How does an antibody grip a helical surface where leucine and methionine lie among arginines, lysine and acidic side chains? Nonpolar groups are best covered, while charged and polar groups need water or a partner to replace it. That is the problem posed by our target, a DUF982 domain-containing protein from an unclassified Mesorhizobium.

Here is the target: MARISRFERPVVIQTGRRGSERIVFDVNEAANILLRDTHRQTEKRKAAMEACLRVLRGEAHPPIARRAFVVAALEANILRGD

And here is the starting antibody Fv: VH: QVQLVQSGAEVKKPGSSVKVSCKASGGTSDQQLFSWVRQAPGQGLEWMGWIMPPIGIPNYAQKFQGRVIITADESSNTAYMELNSLKSEDTAVYYCAKQTERDPDDDDPDFGITLDIWGQGTMVTVSS VL: DIVLTQTPLSLPVSLGDQASISCRSSQSLVDSNGNNQLHWYLQKPGQSPKLLIYKASNRASGVPDRFSGSGSGTDFTLKISRVEAEDLGVYFCSQNVQIVGTTFGAGTKLELK

The predicted pose of the binder on its target:
Amino acid sequence: MARISRFERPVVIQTGRRGSERIVFDVNEAANILLRDTHRQTEKRKAAMEACLRVLRGEAHPPIARRAFVVAALEANILRGD
Amino acid sequence: QVQLVQSGAEVKKPGSSVKVSCKASGGTSDQQLFSWVRQAPGQGLEWMGWIMPPIGIPNYAQKFQGRVIITADESSNTAYMELNSLKSEDTAVYYCAKQTERDPDDDDPDFGITLDIWGQGTMVTVSS
Amino acid sequence: DIVLTQTPLSLPVSLGDQASISCRSSQSLVDSNGNNQLHWYLQKPGQSPKLLIYKASNRASGVPDRFSGSGSGTDFTLKISRVEAEDLGVYFCSQNVQIVGTTFGAGTKLELK
């Protein structure tokens, strides 16, 4: 699969109750993380998902989604590397 | 145990619109994704789009972009699919479907849309 | 667009037979985590589709172990070790390697000879 939606630089987040680190390389992966979360929605998480979907539909470029995803990850206190 | 109940069958004229509802019951989360899939008589399955109600922003298959509107009412746990400018080839059974929720604290996240739970289907007949 | 090609389109069987259904993808279905995002559904006559296999080889809840999925990348197979009457219907493969581009195969009708 082509990596048209690749982040210019990966994002490292903490996942799960064991605190494992996960390296997020592209917009589709970020969107899947945002989609699967059953926690309370916030405006930053909604904005991140919207930005990811725009990129995946070809309506925006990956850096916009990356920035929004980092903001959402920081709010959720799961950001480990930017 | 989640169940999806769809609105009843409809007969429509060409050029009109149809709006099908899909109510989820027995679920516990407002973060459920609703997908819409249709099946013309004797034909295969065709994905139309999905919505995640808390986000409120739908995602559509390219074929339906501009004709389909997918919305949700989070308070009633109901999703809607509206298809405009109907043609005879839109005659089909319209299904809503959703996937089982995942624990967001799980170390092994699921990357994909699997449609575990399906509504009973809504027959929409477009006849001149 | 990712195209899924199923073969055969019709598979006549006798009860107790082994059955094998193929799904070939025009592009790799491996996501960035190494998972094959290929799923199998069964639609019995007059019923809604039901998930059988997810991520190529994982049986969904309540699916008997006579169903097995295999394959990776572009070539996938669903096998039924011993066909029962309740297994008759149309089998669809589906992919969503990216969440914005779900597609289905045309289906394989499993039917009695």

Every structure and outcome here comes from computation, with predicted interface quality standing in for measured affinity. Binder residues carry HC or LC, for heavy or light chain, and unprefixed residues belong to the target. Numbering is sequential along each chain.

At the start, the second HC loop lies against Leu35, Met49 and Leu53, and the third reaches Arg22, Glu29, Asn32 and Arg36. The third LC loop covers Ala31 and Leu56 and makes backbone hydrogen bonds to Asn28. Each trial mutates the best design so far, which we call the working design.

Trial 1 is HC L33A/F111H with LC V100Y, which makes the predicted interaction weaker than at the start. HC Phe111 rests against Arg22, Glu29 and Asn32, whereas the smaller, more polar histidine finds no lasting partner. HC Ala33 still meets Leu35, and LC Tyr100 still meets Leu56. Although the lost packing is the most visible change, any of these mutations could be responsible.

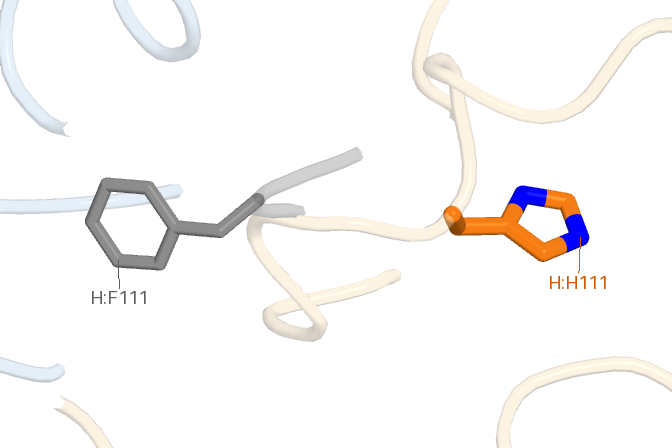
HC F111H, with the old binder laid onto the new pose, shows the old side chain in gray and the new in orange; target residues, blue in other close-ups, are too distant to draw. Each close-up shows one of several predicted models, with close polar atoms joined by dashes; the text follows the consensus of the predictions, so the two can differ.

In trial 2, the variant with HC M52W/D103E and LC I99R is predicted to bind less tightly than the working design. LC Arg99 gives up the isoleucine's contacts with Asn28, Ala31 and Leu56 and sits near Arg45, another positive charge. HC Trp52 spans Leu35, Met49 and Leu53, while HC Glu103 stays off the target. The whole pose changes, perhaps because the original cannot accommodate the added charge or bulk.

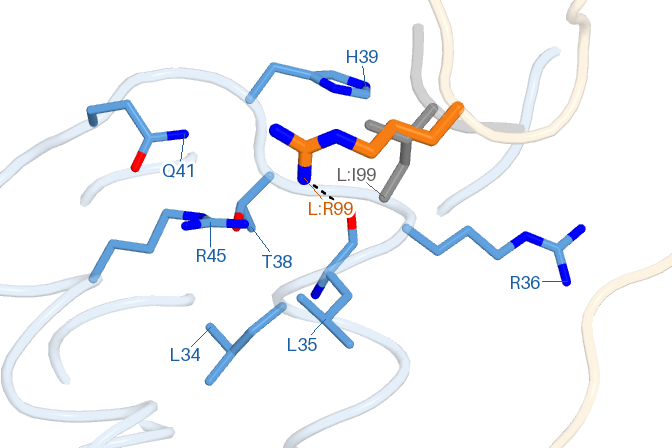
LC I99R is shown with Leu35, Gln41 and Arg45, the old binder laid onto the new pose.

Trial 3 introduces HC P54Y and LC I99Q, and the computed outcome is a decline. HC Tyr54 lies against Gln41, as the proline does. LC Gln99 keeps the backbone bond to Asn28 but trades Ala31 and Leu56 for Leu35. A polar amide may be a poor cover for that nonpolar patch.

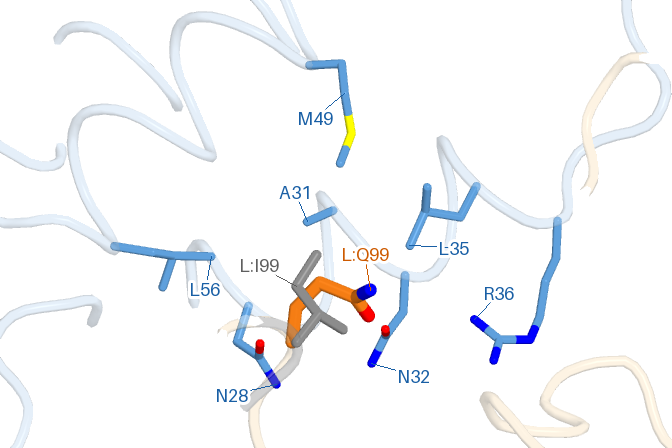
LC I99Q appears with Asn28, Ala31, Leu35 and Leu56.

For trial 4, HC Q31S/I113F, the binding prediction is no change. HC Ser31 lets go of Thr38, while HC Phe113 settles against Asn32 and Leu35, where isoleucine only grazes the surface. HC Gly112 loses its backbone bond to Arg36. Gains and losses may cancel, and we keep the starting design.

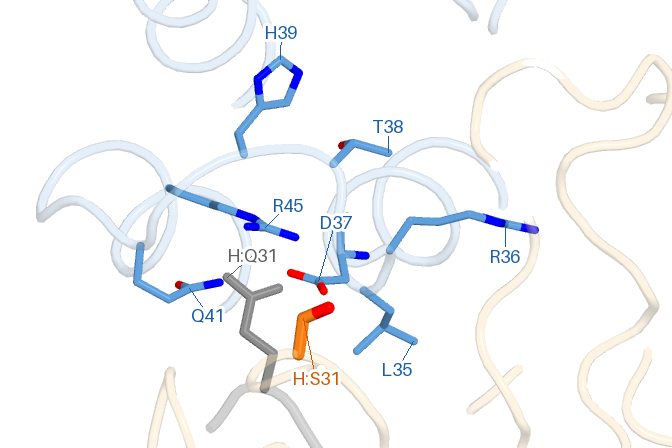
HC Q31S appears with Leu35, Asp37 and Thr38.

With HC Q31P and LC S32K in trial 5, predicted affinity falls below that of the working design. HC Pro31 still meets Thr38, and LC Lys32 only brushes Glu29, much as the serine does. The contacts do not explain this result, though proline can restrict a loop's shape.

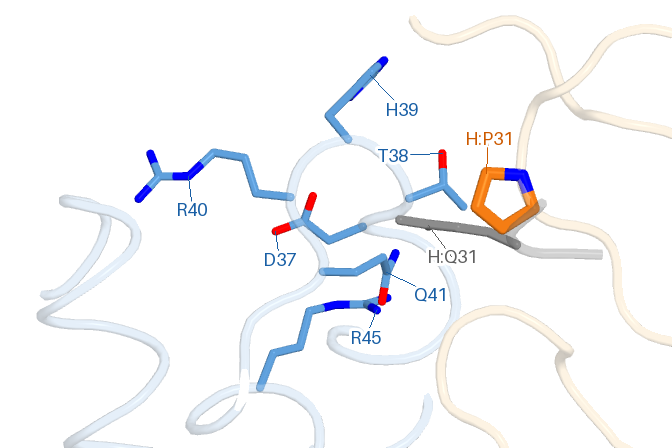
HC Q31P is shown near Asp37, Thr38 and His39.

Trial 6, HC I55L/E101F, makes the modelled interaction stronger. HC Leu55 keeps the isoleucine's contacts with Lys46 and Met49 and adds Arg45, so its branching may better suit the methionine and the long carbon stems of those basic residues. HC position 101 sheds a negative charge but has no stable contact before or after, and HC Gly112 loses its bond to Arg36. We cannot divide the credit, and both mutations enter the working design.

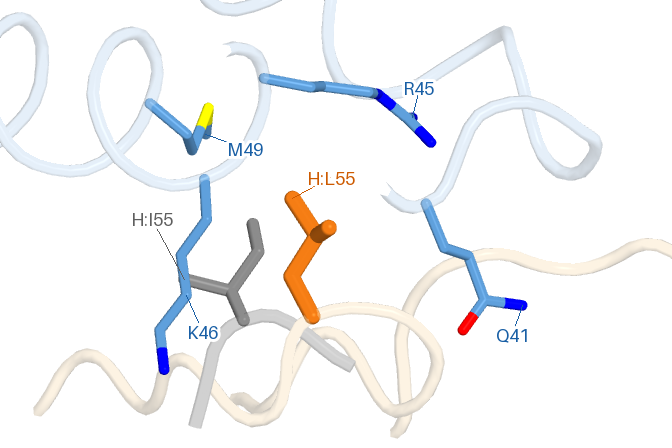
HC I55L is shown with Gln41, Arg45, Lys46 and Met49.

In trial 7, the LC Q98H/I99Y variant is expected to bind far less tightly. In the working design, LC Ile99 now touches Ala31, Leu35, Leu53 and Leu56. Tyrosine retains only Ala31 and Leu35 and loses the backbone bond to Asn28, while LC His98 all but abandons the glutamine's contact with that same asparagine. Weakening both the polar anchor and the nonpolar cover plausibly accounts for so large a drop.

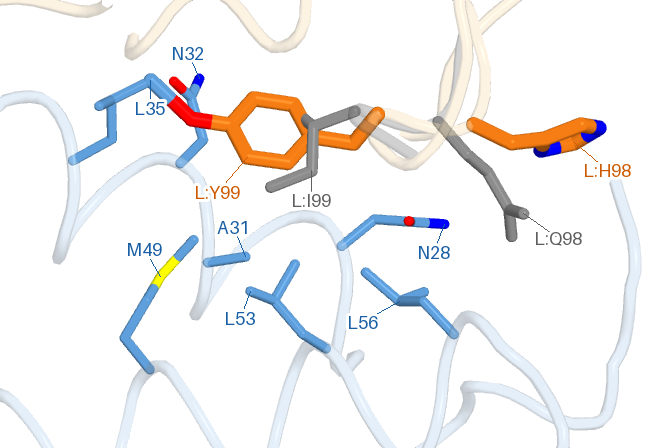
LC Q98H/I99Y appears with Asn28, Ala31, Leu35, Leu53 and Leu56.

Trial 8 introduces HC L33H/D107A, and predicted binding declines. HC His33 still meets Leu35, but offers it a polar ring in place of a hydrocarbon, and LC Ile99 loses touch with Leu35. HC Ala107 gives up only a glancing contact with Arg17. Poorer packing around Leu35 is a reasonable inference.

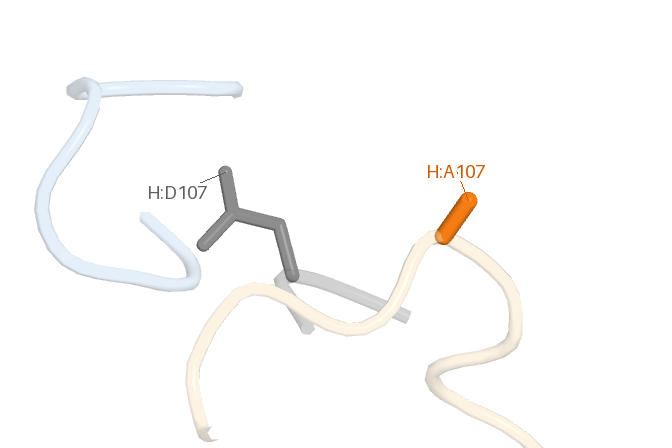
HC D107A is shown with the old binder laid onto the new pose and no target residue near enough to draw.

For trial 9, HC M52I/P54S with LC N33R, the binding prediction is a gain. HC Ile52 preserves the methionine's current contacts with Leu35 and Met49. HC Ser54 replaces proline's packing against Gln41 with a backbone hydrogen bond. LC Arg33 exchanges a hydrogen bond to Arg22 for a salt bridge to Glu29, and lies against both residues.

The new polar contacts may outweigh the like charge of Arg22 and the withdrawal of LC Ile99 from Leu35 and Leu56. No mutation is tested alone, and all three join the working design.

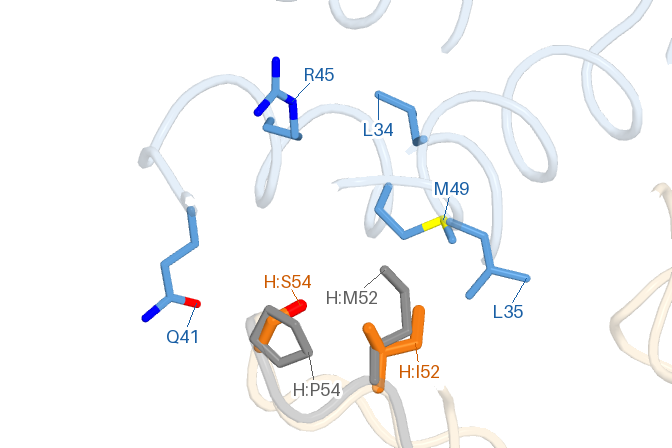
HC M52I/P54S appears with Leu35, Gln41 and Met49.

With HC Q31N/G56D/D110N in trial 10, predicted affinity stays level. HC Asn31 leaves Thr38, HC Asp56 just reaches Lys46, and HC Asn110 swaps a faint contact with Arg36 for a hydrogen bond to Asn28. Further bonds link HC Leu55 to Lys46 and HC Asn59 to Arg57. Such bonds may merely replace those to water, and we carry nothing forward.

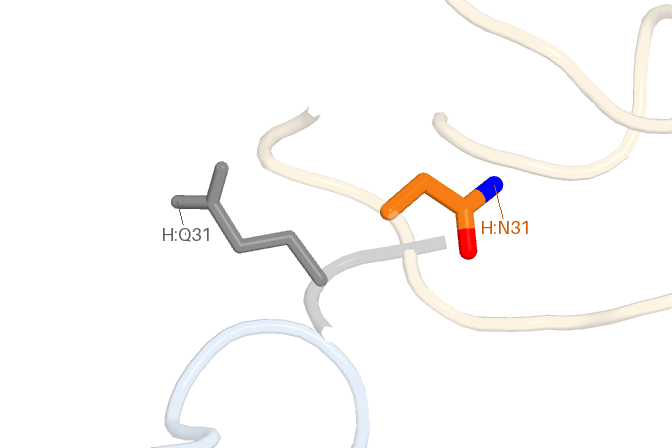
HC Q31N is shown with the old binder laid onto the new pose and no target residue within drawing range.

Trial 11, HC S54T/D107S, makes the computed interaction neither stronger nor weaker. HC Thr54 keeps the backbone bond to Gln41 and adds contact with Thr38, while HC position 107 remains off the target. HC Phe101, which by now rests on Arg36 in the working design, loses that contact. Threonine looks acceptable, but the working design stands.

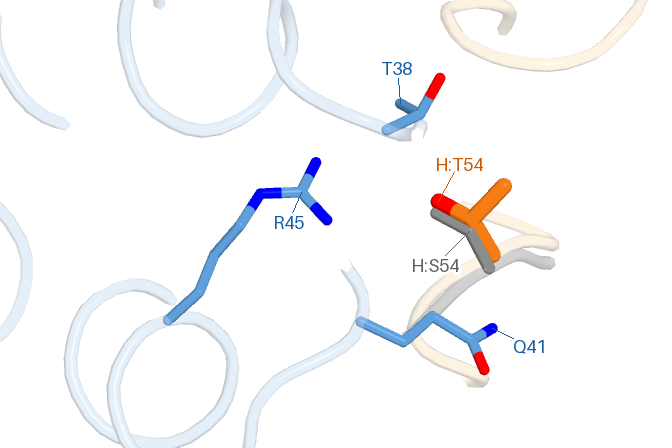
HC S54T appears with Thr38, Gln41 and Arg45.

In trial 12, the variant with HC D110N and LC I99F is predicted to bind about as tightly as the working design. LC Phe99 preserves the bond to Asn28 and the contacts with Ala31 and Leu53, adding Asn32. HC Asn110 only skims the target. HC Pro109 and HC Phe111 gain backbone bonds, but LC Val97 loses its own, and packing on Thr38 and Arg36 thins. A ring can evidently fit at LC position 99, though neither mutation is kept.

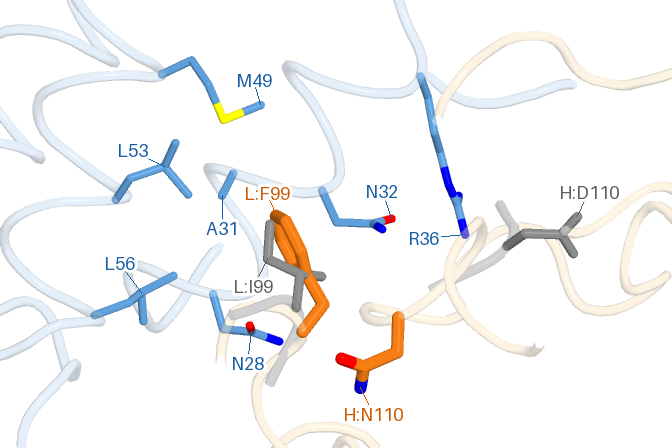
LC I99F and HC D110N are shown with Asn28, Ala31, Asn32 and Leu53.

Trial 13 introduces LC R33D/I99W, and the modelled outcome is a decline. LC Asp33 replaces the salt bridge to Glu29 with a like charge. LC Trp99 spreads across Ala31, Leu35, Met49, Leu53 and Leu56 and hydrogen-bonds to Asn32, yet both it and LC Val97 lose their backbone bonds to Asn28. Repulsion, lost anchoring or both may outweigh the broader cover.

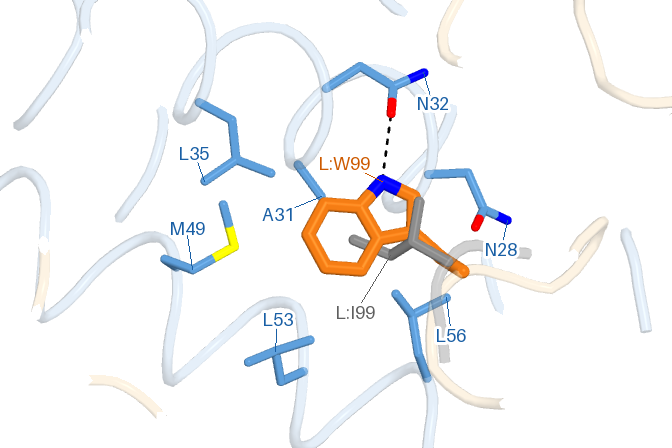
LC I99W appears with Asn28, Asn32, Leu35, Met49 and Leu56.

For trial 14, HC I52F/P109Y with LC S32R, the binding prediction is a loss. HC Phe52 keeps Leu35 but drops Met49, and LC Ile99 shifts from Leu53 to Leu56. HC Tyr109 adds Thr15 and Ile33 to the proline's contacts with Arg22 and Arg36. LC Arg32 reaches Phe25 but comes close to Arg6. That repulsion, or a poorer fit near Met49, could be the cost.

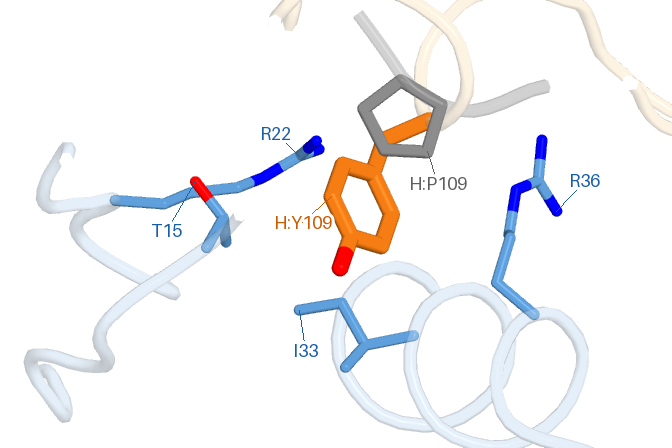
HC P109Y is shown with Thr15, Arg22, Ile33 and Arg36.

With HC F111L and LC V100I in trial 15, expected affinity matches that of the working design, which we retain. HC Leu111 leaves Glu29 and Asn32, while LC Ile100 extends from Leu56 to Arg57. HC Asn59 gains a bond to Arg57, but the bond to Gln41 and some packing on Arg36 and Leu53 disappear. Contact from HC position 111 therefore seems dispensable here, which cautions us against blaming trial 1 on its loss alone.

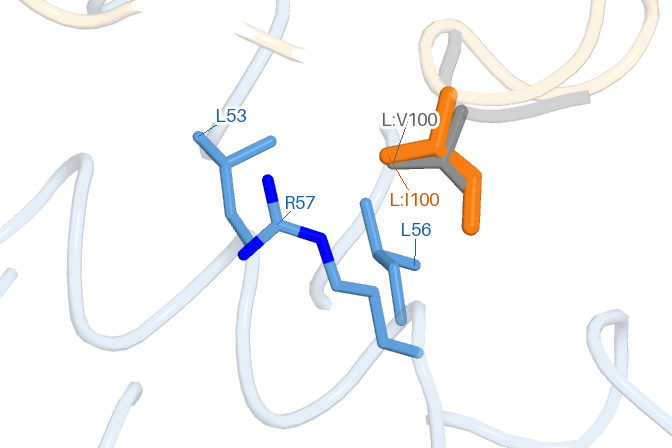
LC V100I appears with Leu53, Leu56 and Arg57.

Trial 16, HC F101W/P109K with LC S32N, leaves the predicted interaction neither stronger nor weaker. HC Trp101 loosens the contact with Arg36, and HC Lys109 gives up Arg22 and Arg36. LC Asn32 hydrogen-bonds to Asp26, which serine hardly reaches, and that may compensate. The working design is unchanged.

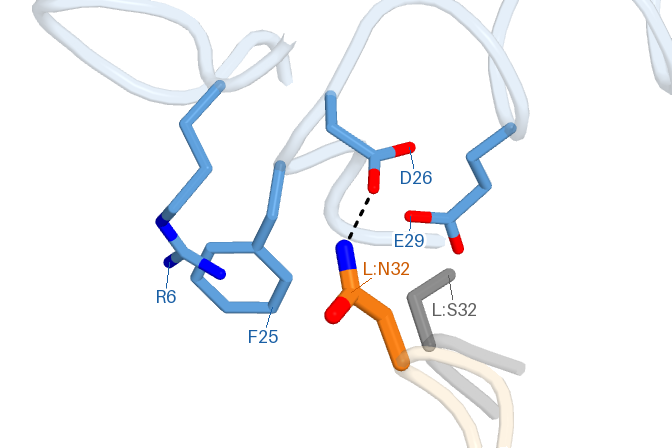
LC S32N is shown with Arg6, Phe25, Asp26 and Glu29.

In trial 17, the variant with HC G56P and LC S32Q is computed to bind about as tightly as the working design. HC Pro56 grazes Lys46, where glycine has no partner, and the longer LC Gln32 lies against Phe25 and Asp26. These peripheral contacts apparently add little, and neither mutation is adopted.

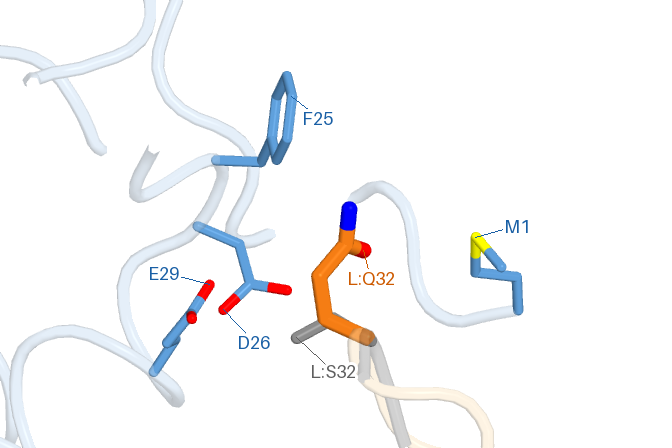
LC S32Q appears with Met1, Phe25, Asp26 and Glu29.

Trial 18 introduces HC T28R/Q31G/P109A, and predicted binding is essentially unchanged. HC position 28 stays off the target, HC Gly31 keeps only a trace of contact with Thr38, and HC Ala109 leaves Arg22 and Arg36. Either those contacts contribute little, or a new bond from HC Asn59 to Arg57 offsets them. We set these mutations aside.

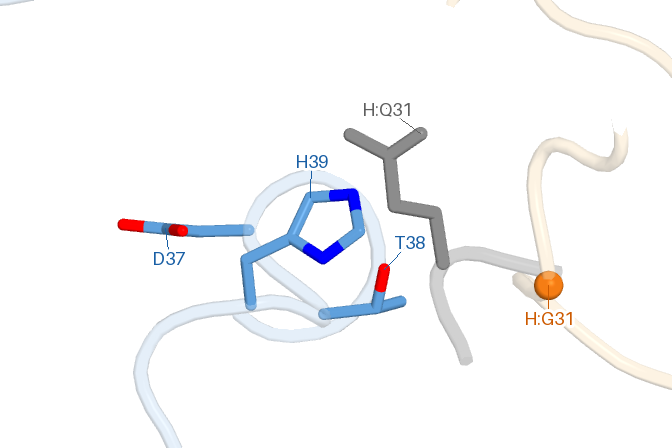
HC Q31G is shown with Asp37, Thr38 and His39.

The best design overall is thus the one from trial 9, carrying HC M52I/P54S/I55L/E101F and LC N33R. It is predicted to bind better than the start, with moderate confidence in the modelled interface.

Its sequence is: VH: QVQLVQSGAEVKKPGSSVKVSCKASGGTSDQQLFSWVRQAPGQGLEWMGWIIPSLGIPNYAQKFQGRVIITADESSNTAYMELNSLKSEDTAVYYCAKQTFRDPDDDDPDFGITLDIWGQGTMVTVSS VL: DIVLTQTPLSLPVSLGDQASISCRSSQSLVDSRGNNQLHWYLQKPGQSPKLLIYKASNRASGVPDRFSGSGSGTDFTLKISRVEAEDLGVYFCSQNVQIVGTTFGAGTKLELK

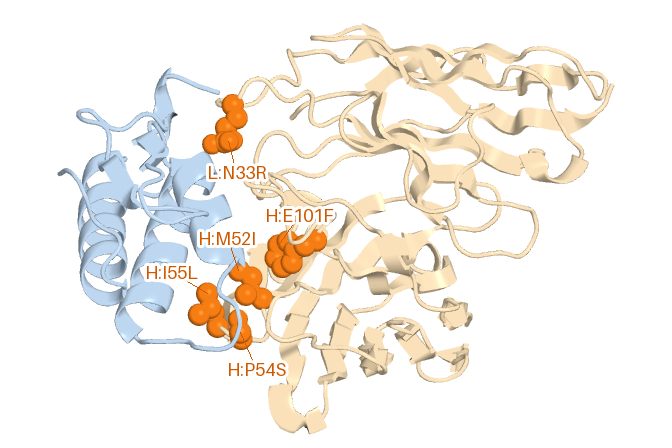
The whole final complex shows the target in pale blue, the binder in pale orange and the side chains that differ from the start as orange spheres.

So what does this target want? Our mutations come in groups, so the preferences at single positions are inferences. The predictions favor medium-sized aliphatic side chains at HC positions 33, 52, 55 and 57 around Leu35, Lys46 and Met49, with HC Trp50, never varied, on Leu53. They favor a third LC loop that keeps backbone bonding to Asn28, with isoleucine or phenylalanine at LC position 99 over Ala31, and valine or isoleucine at LC position 100 over Leu56. At the polar edges, they favor serine or threonine at HC position 54 beside Gln41, and arginine at LC position 33 opposite Glu29.

The same predictions argue against aromatic bulk at HC positions 52 and 54, alanine or histidine at HC position 33, positive charge at LC position 32 and negative charge at LC position 33. At LC position 99, arginine, glutamine, tyrosine and tryptophan all accompany losses. Across this site, they favor a snug nonpolar fit with its polar anchors intact over simply touching more of the target.